# Antibody Fv design against a DUF721 domain-containing protein

An aspartate near the end of a helix was the most distinctive residue of this site, held by a run of hydrogen bonds from CDR-H2 of the starting antibody. The target was a DUF721 domain-containing protein from Candidatus Curtissbacteria, and the sequence used may be just one domain of it. All structures and binding effects described here were predicted by computer, and none was measured in the laboratory.

Target: MFTRIGSILKTTPGGRRNSGSFLALQVRQAAKGILDKILNDYPEDFAKKVKVKTFKGGVLTVVAPQLMSAELHMRSSGLKKDINKVLGNKLVNGIRFKSS

Starting Fv: VH: EVQLQESGPGLVQPSQSLSITCTVSGFSLTSYGIHWVRQSPGKGLEWLGVILSKGLKIYNAAFISRLSISKDNSKSQVFFKMNSLQTNDTAIYFCVRSDKKSFRLDYWGQGTLVTVSA VL: DVLMTQTPLSLPVSLGDQASISCRSSQTLLNSDGSSSLEWYLQKPGQSPKLLIYKASNRASGVPDRFSGSGSGTDFTLKISRVEAADLGVYYCFQSFDNSLTFGGGTKLEIK

Backbone model:
Amino acid sequence: MFTRIGSILKTTPGGRRNSGSFLALQVRQAAKGILDKILNDYPEDFAKKVKVKTFKGGVLTVVAPQLMSAELHMRSSGLKKDINKVLGNKLVNGIRFKSS
Amino acid sequence: EVQLQESGPGLVQPSQSLSITCTVSGFSLTSYGIHWVRQSPGKGLEWLGVILSKGLKIYNAAFISRLSISKDNSKSQVFFKMNSLQTNDTAIYFCVRSDKKSFRLDYWGQGTLVTVSA
Amino acid sequence: DVLMTQTPLSLPVSLGDQASISCRSSQTLLNSDGSSSLEWYLQKPGQSPKLLIYKASNRASGVPDRFSGSGSGTDFTLKISRVEAADLGVYYCFQSFDNSLTFGGGTKLEIK
């Protein structure tokens, strides 16, 4: 389930301590949701190996099985666009894929 | 009852193309992936590729330049085509089912022997 | 590619014996959830392969409990506690982890 970043970022006293870390988590969750939709034809055991590891410096790092890497690389522009649309801001500038 | 049955030409001459049809029953191609596997004395069992329930195709890198898999969901048929056959492509060719959860190969066709001979 | 090495190539047994077949992968097959993406298949003479064991240790539907799979990561074993005539044939391991999908070379279980 995806939540707009604005609704997630509503201030709570505990959330301010790690606001950068909290934003990175929200971006990673949005990315995971988009990835799950485009991976729906892959077996669940392969799709679940796709992990959104980090979001740092505008770059999203995704780990995936080697068998999937060509398809994911070709889709990277579309993924970036869709993730930013869900977030309501252009927060993701690039996506890096690593083998799992 | 789940069944898969391959229908192929039997004999093919070198440099020609191979076409095999896999006809399935007892399940829908919209719910399951169909793999192709061959068995030969020299190389044993080899995975060739898969067409997944929504049409995504994944090929073994060694075969990707000459292999094409397609299907017709309404006819419950999967089509295998391989170009530029040589004698070392002589094998029994199987179509094999897997579900959306894994590449667990749970039901195999009986196989069709393809002989490539000059 | 992931190389799957099976030993022995041939395993002669007497009916009622325990049989043990080894499969080793050149790379780990261990998933983050602790399972290993390794299957065992039996091909009886004149038949297509049939699934016996999935994720290293789970018996497929209808497979007798005298078949057991064990191992994790790179080293796997299939055991048959009391070999019956119906168990004869060629056993294959198969990896479906995240590289190419590959089979082992096979182990022929036969009566000595």

Antibody residues are marked HC (heavy chain) or LC (light chain) and numbered sequentially along each chain, without an antibody numbering scheme. Unmarked residues belong to the target.

The aspartate was D41. Nearby, CDR-H3 lay against P43, E44 and F46, while the light chain met D45, K48, K49 and the stretch from P65 to L67. Each design added one mutation to the reference, meaning the best design up to that point.

1. HC F103P, in CDR-H3, reduced predicted binding. The phenylalanine had rested against P43 and F46, and with proline the complex could not be modelled reliably. Proline removes the aromatic ring and constrains the backbone, and either could have mattered.

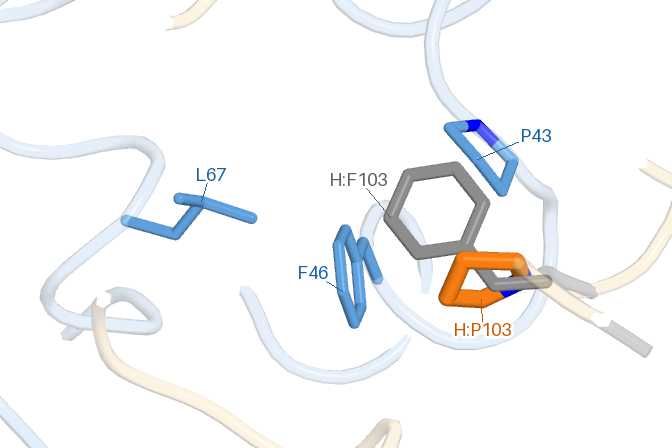
HC F103P beside P43, F46 and L67, with the old side chain in gray, the new one in orange and target residues in blue. Here and below, any dashes link polar atoms that lie close in one sampled model; only those that persist from model to model count as bonds in the text.

2. HC K101S, also in CDR-H3, left predicted binding essentially unchanged. The lysine had formed a salt bridge with E44 and backbone hydrogen bonds with E44 and D45, whereas serine only grazed P43 and E44. Those polar contacts apparently added little, perhaps because water competes well for them.

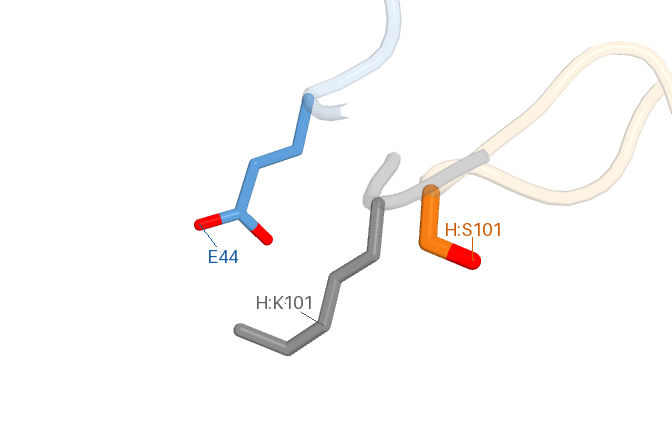
HC K101S near E44.

3. LC F97W, in CDR-L3, scored below the reference. The phenylalanine had lain against K49 and hydrogen-bonded to it through its backbone. Tryptophan gave no dependable binding mode, so its larger ring may not have fitted there.

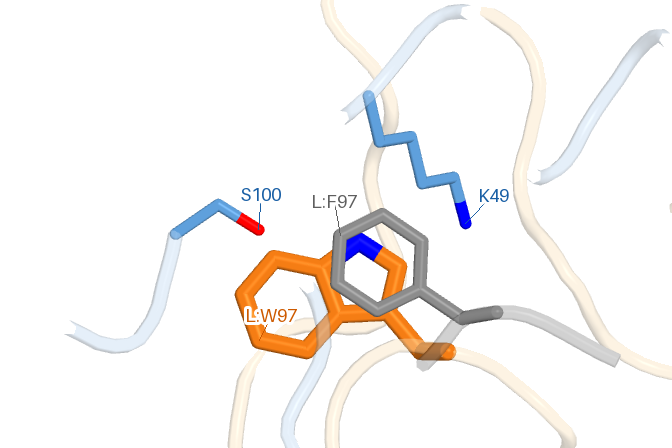
LC F97W with the target's K49 and S100.

4. With LC S37I, in CDR-L1, predicted binding stayed about level. Serine had brushed K49, and isoleucine brushed D45 instead. Several polar contacts went, including the salt bridge from LC D33 to K48, while HC L56 reached R75. This charged edge seemed to offer a hydrophobic side chain little to cover.

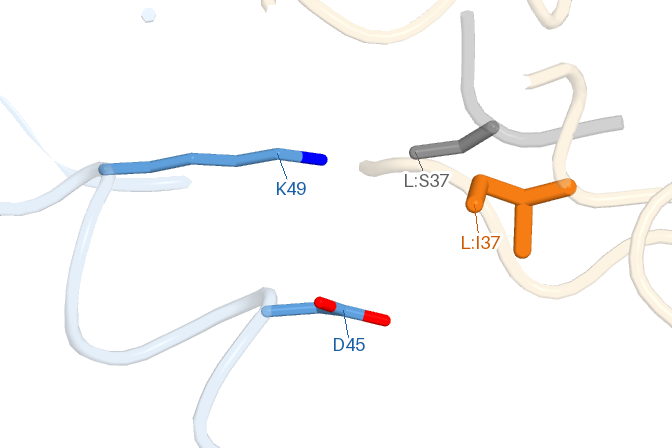
LC S37I near D45 and K49.

5. HC F103N scored below the reference. The packing on P43 and F46 gave way to an uncertain model of the complex. Asparagine lacks proline's ring constraint, so the two results together suggested that this patch needed the large nonpolar side chain.

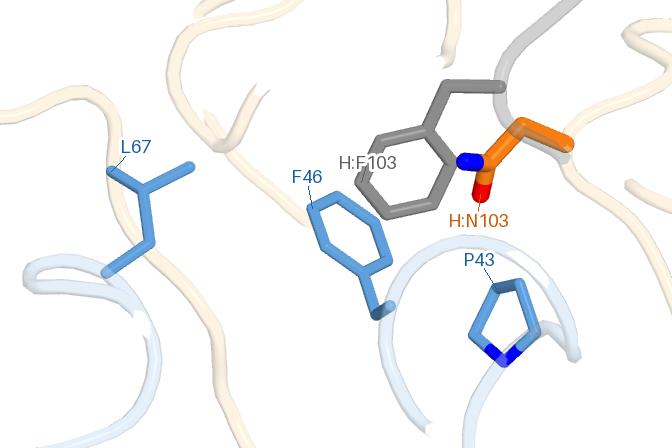
HC F103N beside P43, F46 and L67.

6. HC L56M, in CDR-H2, greatly improved predicted binding and became the reference. Leucine had packed against D41 and Y42. Methionine kept those contacts and the backbone hydrogen bond to D41, and also reached I38, E71 and R75. Its longer, unbranched side chain probably fitted further between the two helices bearing these residues. The gain came even though HC K101 lost its backbone bonds to E44 and D45.

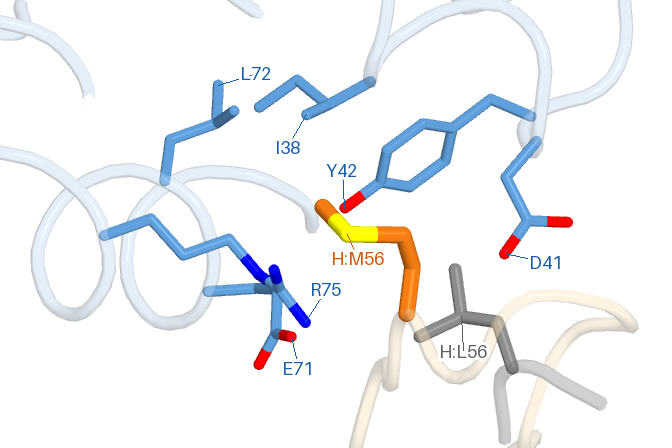
HC L56M among I38, D41, Y42, E71, L72 and R75.

7. Predicted binding fell sharply with LC L101W, in CDR-L3. The leucine had only just touched F46 and L67, and the tryptophan design could not be placed on the target with confidence. A light contact did not necessarily mean spare room, and the bulky ring may have crowded the interface or the loop.

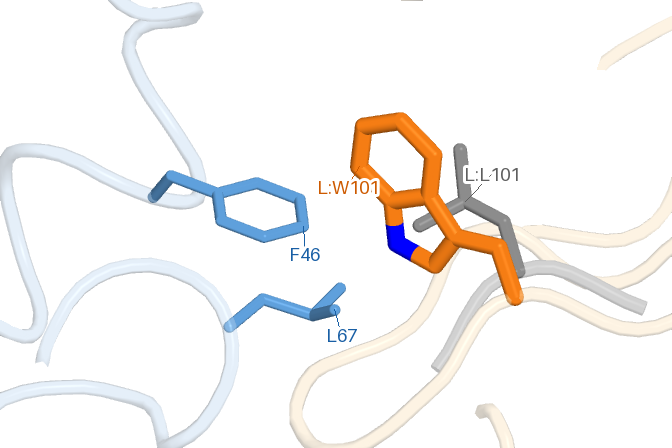
LC L101W near F46 and L67.

8. HC I58V, in CDR-H2, scored about the same as the reference. Both side chains sat against Y42 and L67, which suggested that isoleucine's extra carbon contributed little.

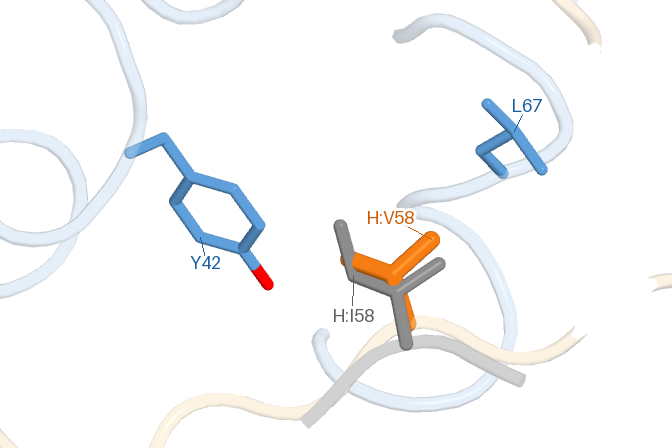
HC I58V against Y42 and L67.

9. LC N99D, in CDR-L3, scored far above the reference and replaced it. Asparagine had hydrogen-bonded to the backbone of Q66. Aspartate bonded to the backbone of L67 and M68 and packed against F46, P65, L67 and M68. These backbone groups lie at the start of a helix, where free NH groups suit a negative side chain, so the aspartate probably acted as a helix cap. HC W47 also settled against L67 and HC I58 against M68, while HC M56 lost touch with E71 and LC K55 lost its salt bridge to D45.

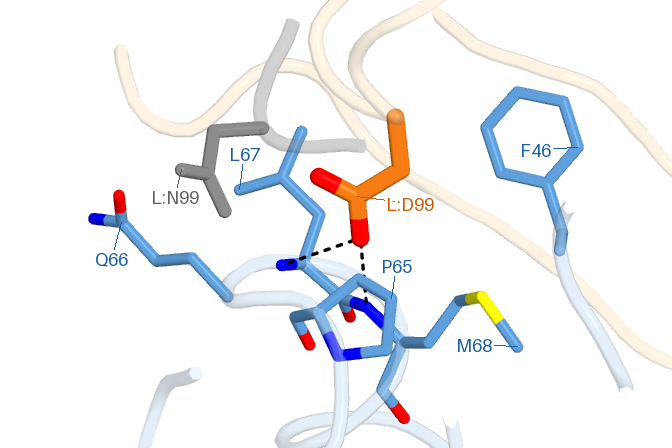
LC N99D with F46, P65, Q66, L67 and M68.

10. HC I58L improved predicted binding and was carried forward as the reference. Leucine touched Y42, L67 and M68 just as isoleucine had, so the contacts did not explain the gain. Unlike isoleucine and valine, leucine branches away from the backbone, which may have given a closer fit.

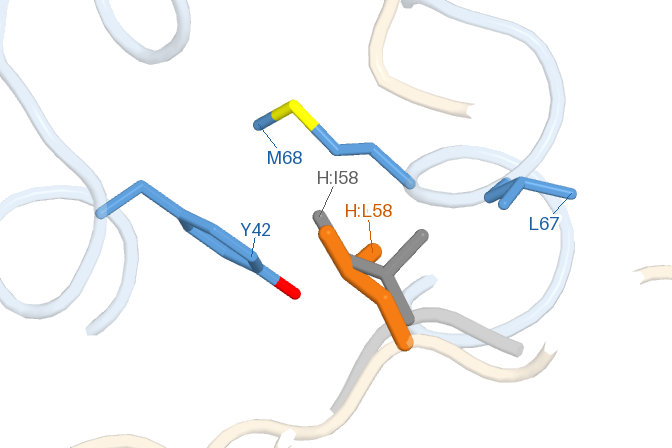
HC I58L against Y42, L67 and M68.

11. HC L58Y greatly reduced predicted binding. Tyrosine still met Y42 and L67 but lost M68. The hydrogen bonds from the HC K57 backbone to E71 and from LC S32 to K48 also disappeared, and a restored salt bridge from LC K55 to D45 did not compensate. The ring was probably too large for a spot that had accepted smaller aliphatic residues.

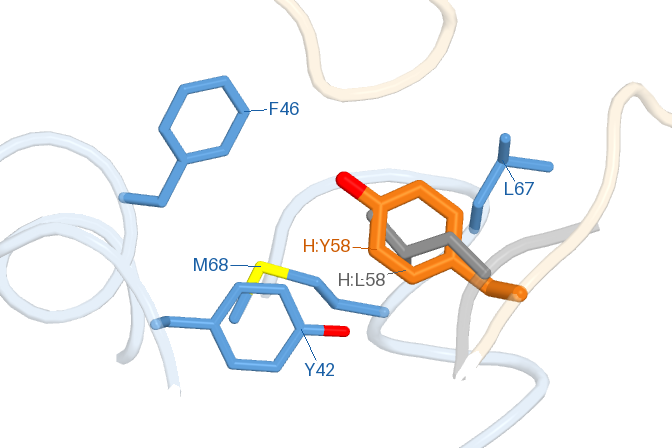
HC L58Y with Y42, F46, L67 and M68.

12. LC S96L, in CDR-L3, scored below the reference. Neither residue did more than skim F46, but LC S32 lost its hydrogen bond to K48. The cause was unclear, though the larger side chain may have nudged the light-chain loops.

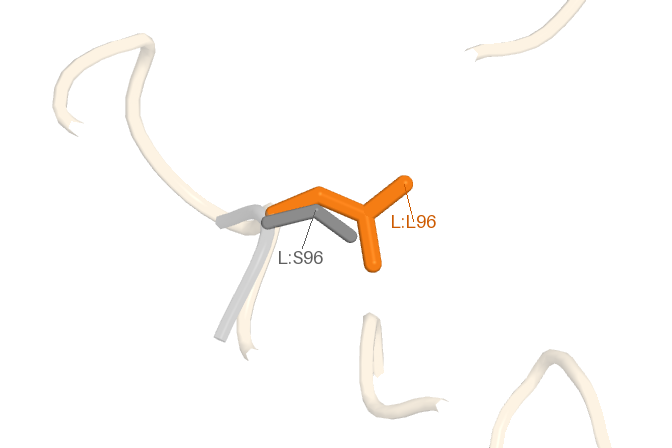
LC S96L, with no target residue close enough to be drawn.

13. For HC M56N, predicted binding was reduced. Asparagine added side-chain hydrogen bonds to D41 and R75 but gave up methionine's packing on I38 and R75. Neighboring bonds were lost too, including HC S53 to D41 and HC K57 to E71. New polar contacts were apparently a poor trade for nonpolar reach.

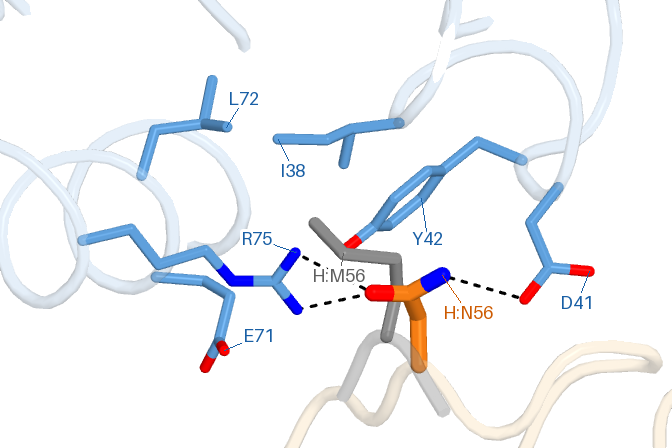
HC M56N among I38, D41, Y42, E71, L72 and R75.

14. LC N31G, in CDR-L1, made no real difference to predicted binding. The asparagine had bonded to K49 in the starting design but by now only grazed D45, and glycine made no lasting contact. The side chain appeared dispensable.

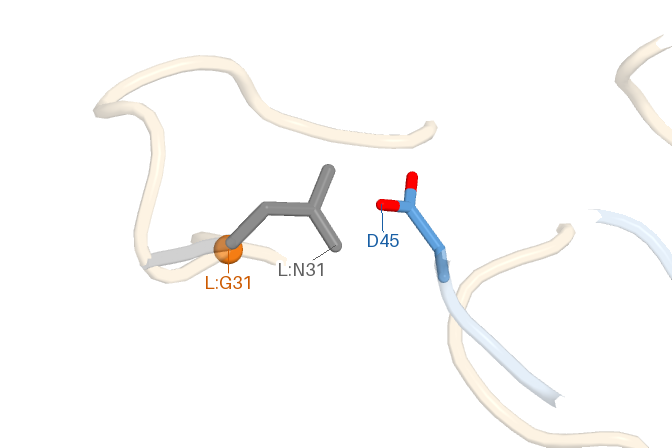
LC N31G near D45.

15. HC K54I, in CDR-H2, lowered predicted binding. Isoleucine kept the backbone bond and packing with D41 and added contact with I38. However, the lysine's hydrogen bond to N40 was lost, as was the side-chain bond from HC S53 to D41. A flexible, positive residue probably suited this polar spot beside an aspartate better.

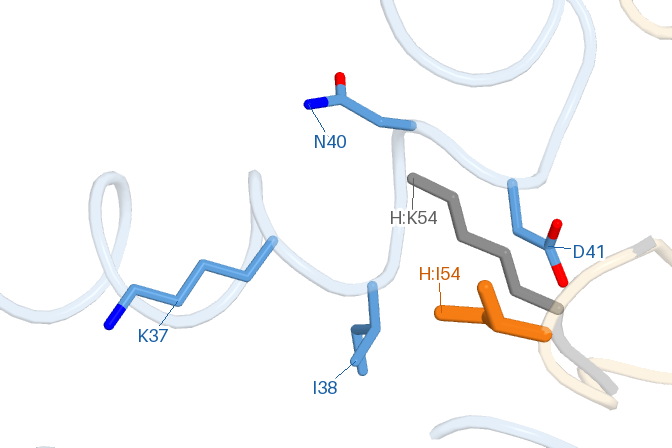
HC K54I with K37, I38, N40 and D41.

16. HC M56V scored below the reference. Valine held on to D41 but no longer packed against I38, Y42 or R75, and HC L58 slipped off M68. HC K101 regained its backbone bonds to E44 and D45 without rescuing the design. Nonpolar character alone seemed insufficient without length.

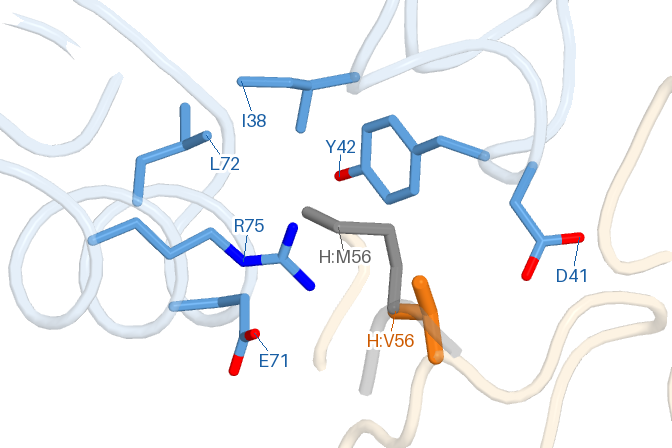
HC M56V among I38, D41, Y42, E71, L72 and R75.

17. LC D98N, in CDR-L3, left predicted binding about where it was. Although this position had met P65, Q66 and L67 at the start, both aspartate and asparagine now made only glancing contact with F46. HC G55 gained a backbone bond to R75 with no clear benefit. Charge seemed to matter much less here than at neighboring LC position 99.

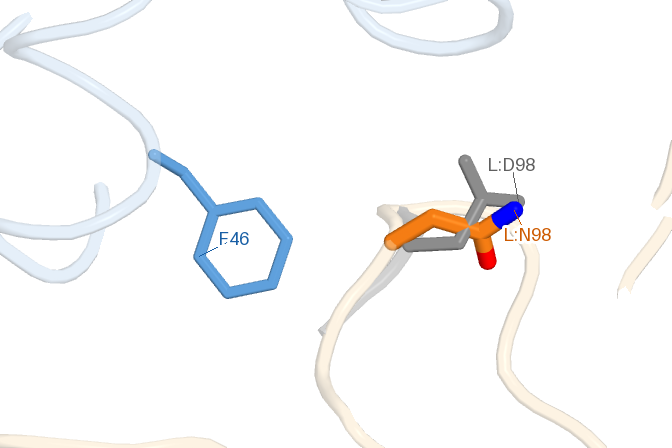
LC D98N near F46.

18. HC M56H reduced predicted binding. Histidine hydrogen-bonded to D41 and packed on D41 and Y42, but missed I38 and R75. As with asparagine, the bonds from HC S53 to D41 and HC K57 to E71 were lost. Contact with I38, which only methionine achieved at this position, may have been the deciding feature.

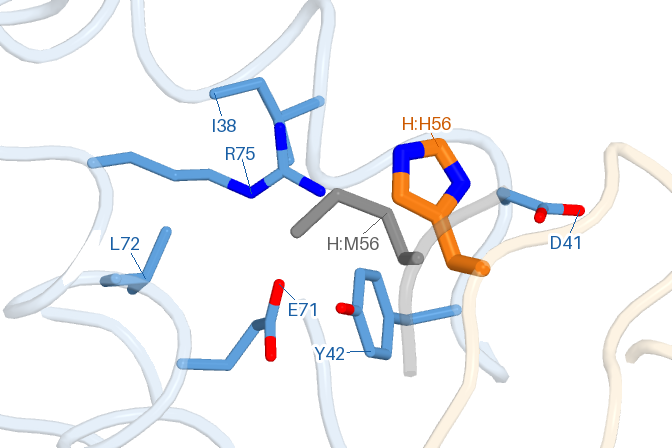
HC M56H among I38, D41, Y42, E71, L72 and R75.

Design 10 was the best overall. It carried HC L56M, HC I58L and LC N99D, scored far above the starting design, and had a confidently predicted interface.

Final Fv: VH: EVQLQESGPGLVQPSQSLSITCTVSGFSLTSYGIHWVRQSPGKGLEWLGVILSKGMKLYNAAFISRLSISKDNSKSQVFFKMNSLQTNDTAIYFCVRSDKKSFRLDYWGQGTLVTVSA VL: DVLMTQTPLSLPVSLGDQASISCRSSQTLLNSDGSSSLEWYLQKPGQSPKLLIYKASNRASGVPDRFSGSGSGTDFTLKISRVEAADLGVYYCFQSFDDSLTFGGGTKLEIK

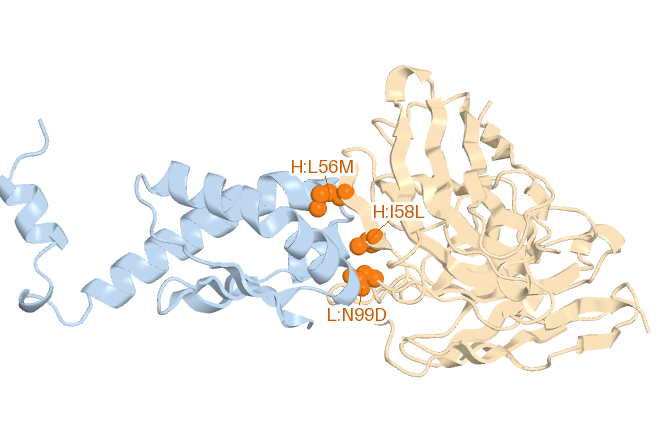
The whole final complex, with the target in pale blue, the antibody in pale orange and the side chains that differ from the start as orange spheres.

For this target, the predictions favored a binder that held D41 through the backbone of HC residues 53 to 56 and covered the nonpolar surface beside it. They favored a long, flexible methionine at HC 56 to reach I38, Y42 and R75, and leucine at HC 58 against Y42, L67 and M68. Phenylalanine was preferred at HC 103, over P43 and F46, and at LC 97, beside K49. The favored polar side chains were aspartate at LC 99, facing the backbone of L67 and M68, and lysine at HC 54, next to N40 and D41.

The predictions argued against short or polar residues at HC 56, loss of the ring at HC 103, a branched hydrophobic residue at HC 54, and extra bulk at HC 58 or LC 96, 97 and 101. The mutations tried at HC 101 and LC 31, 37 and 98 had little effect, suggesting that the charged rim from E44 to K49 mattered less than a close fit around Y42, F46 and L67.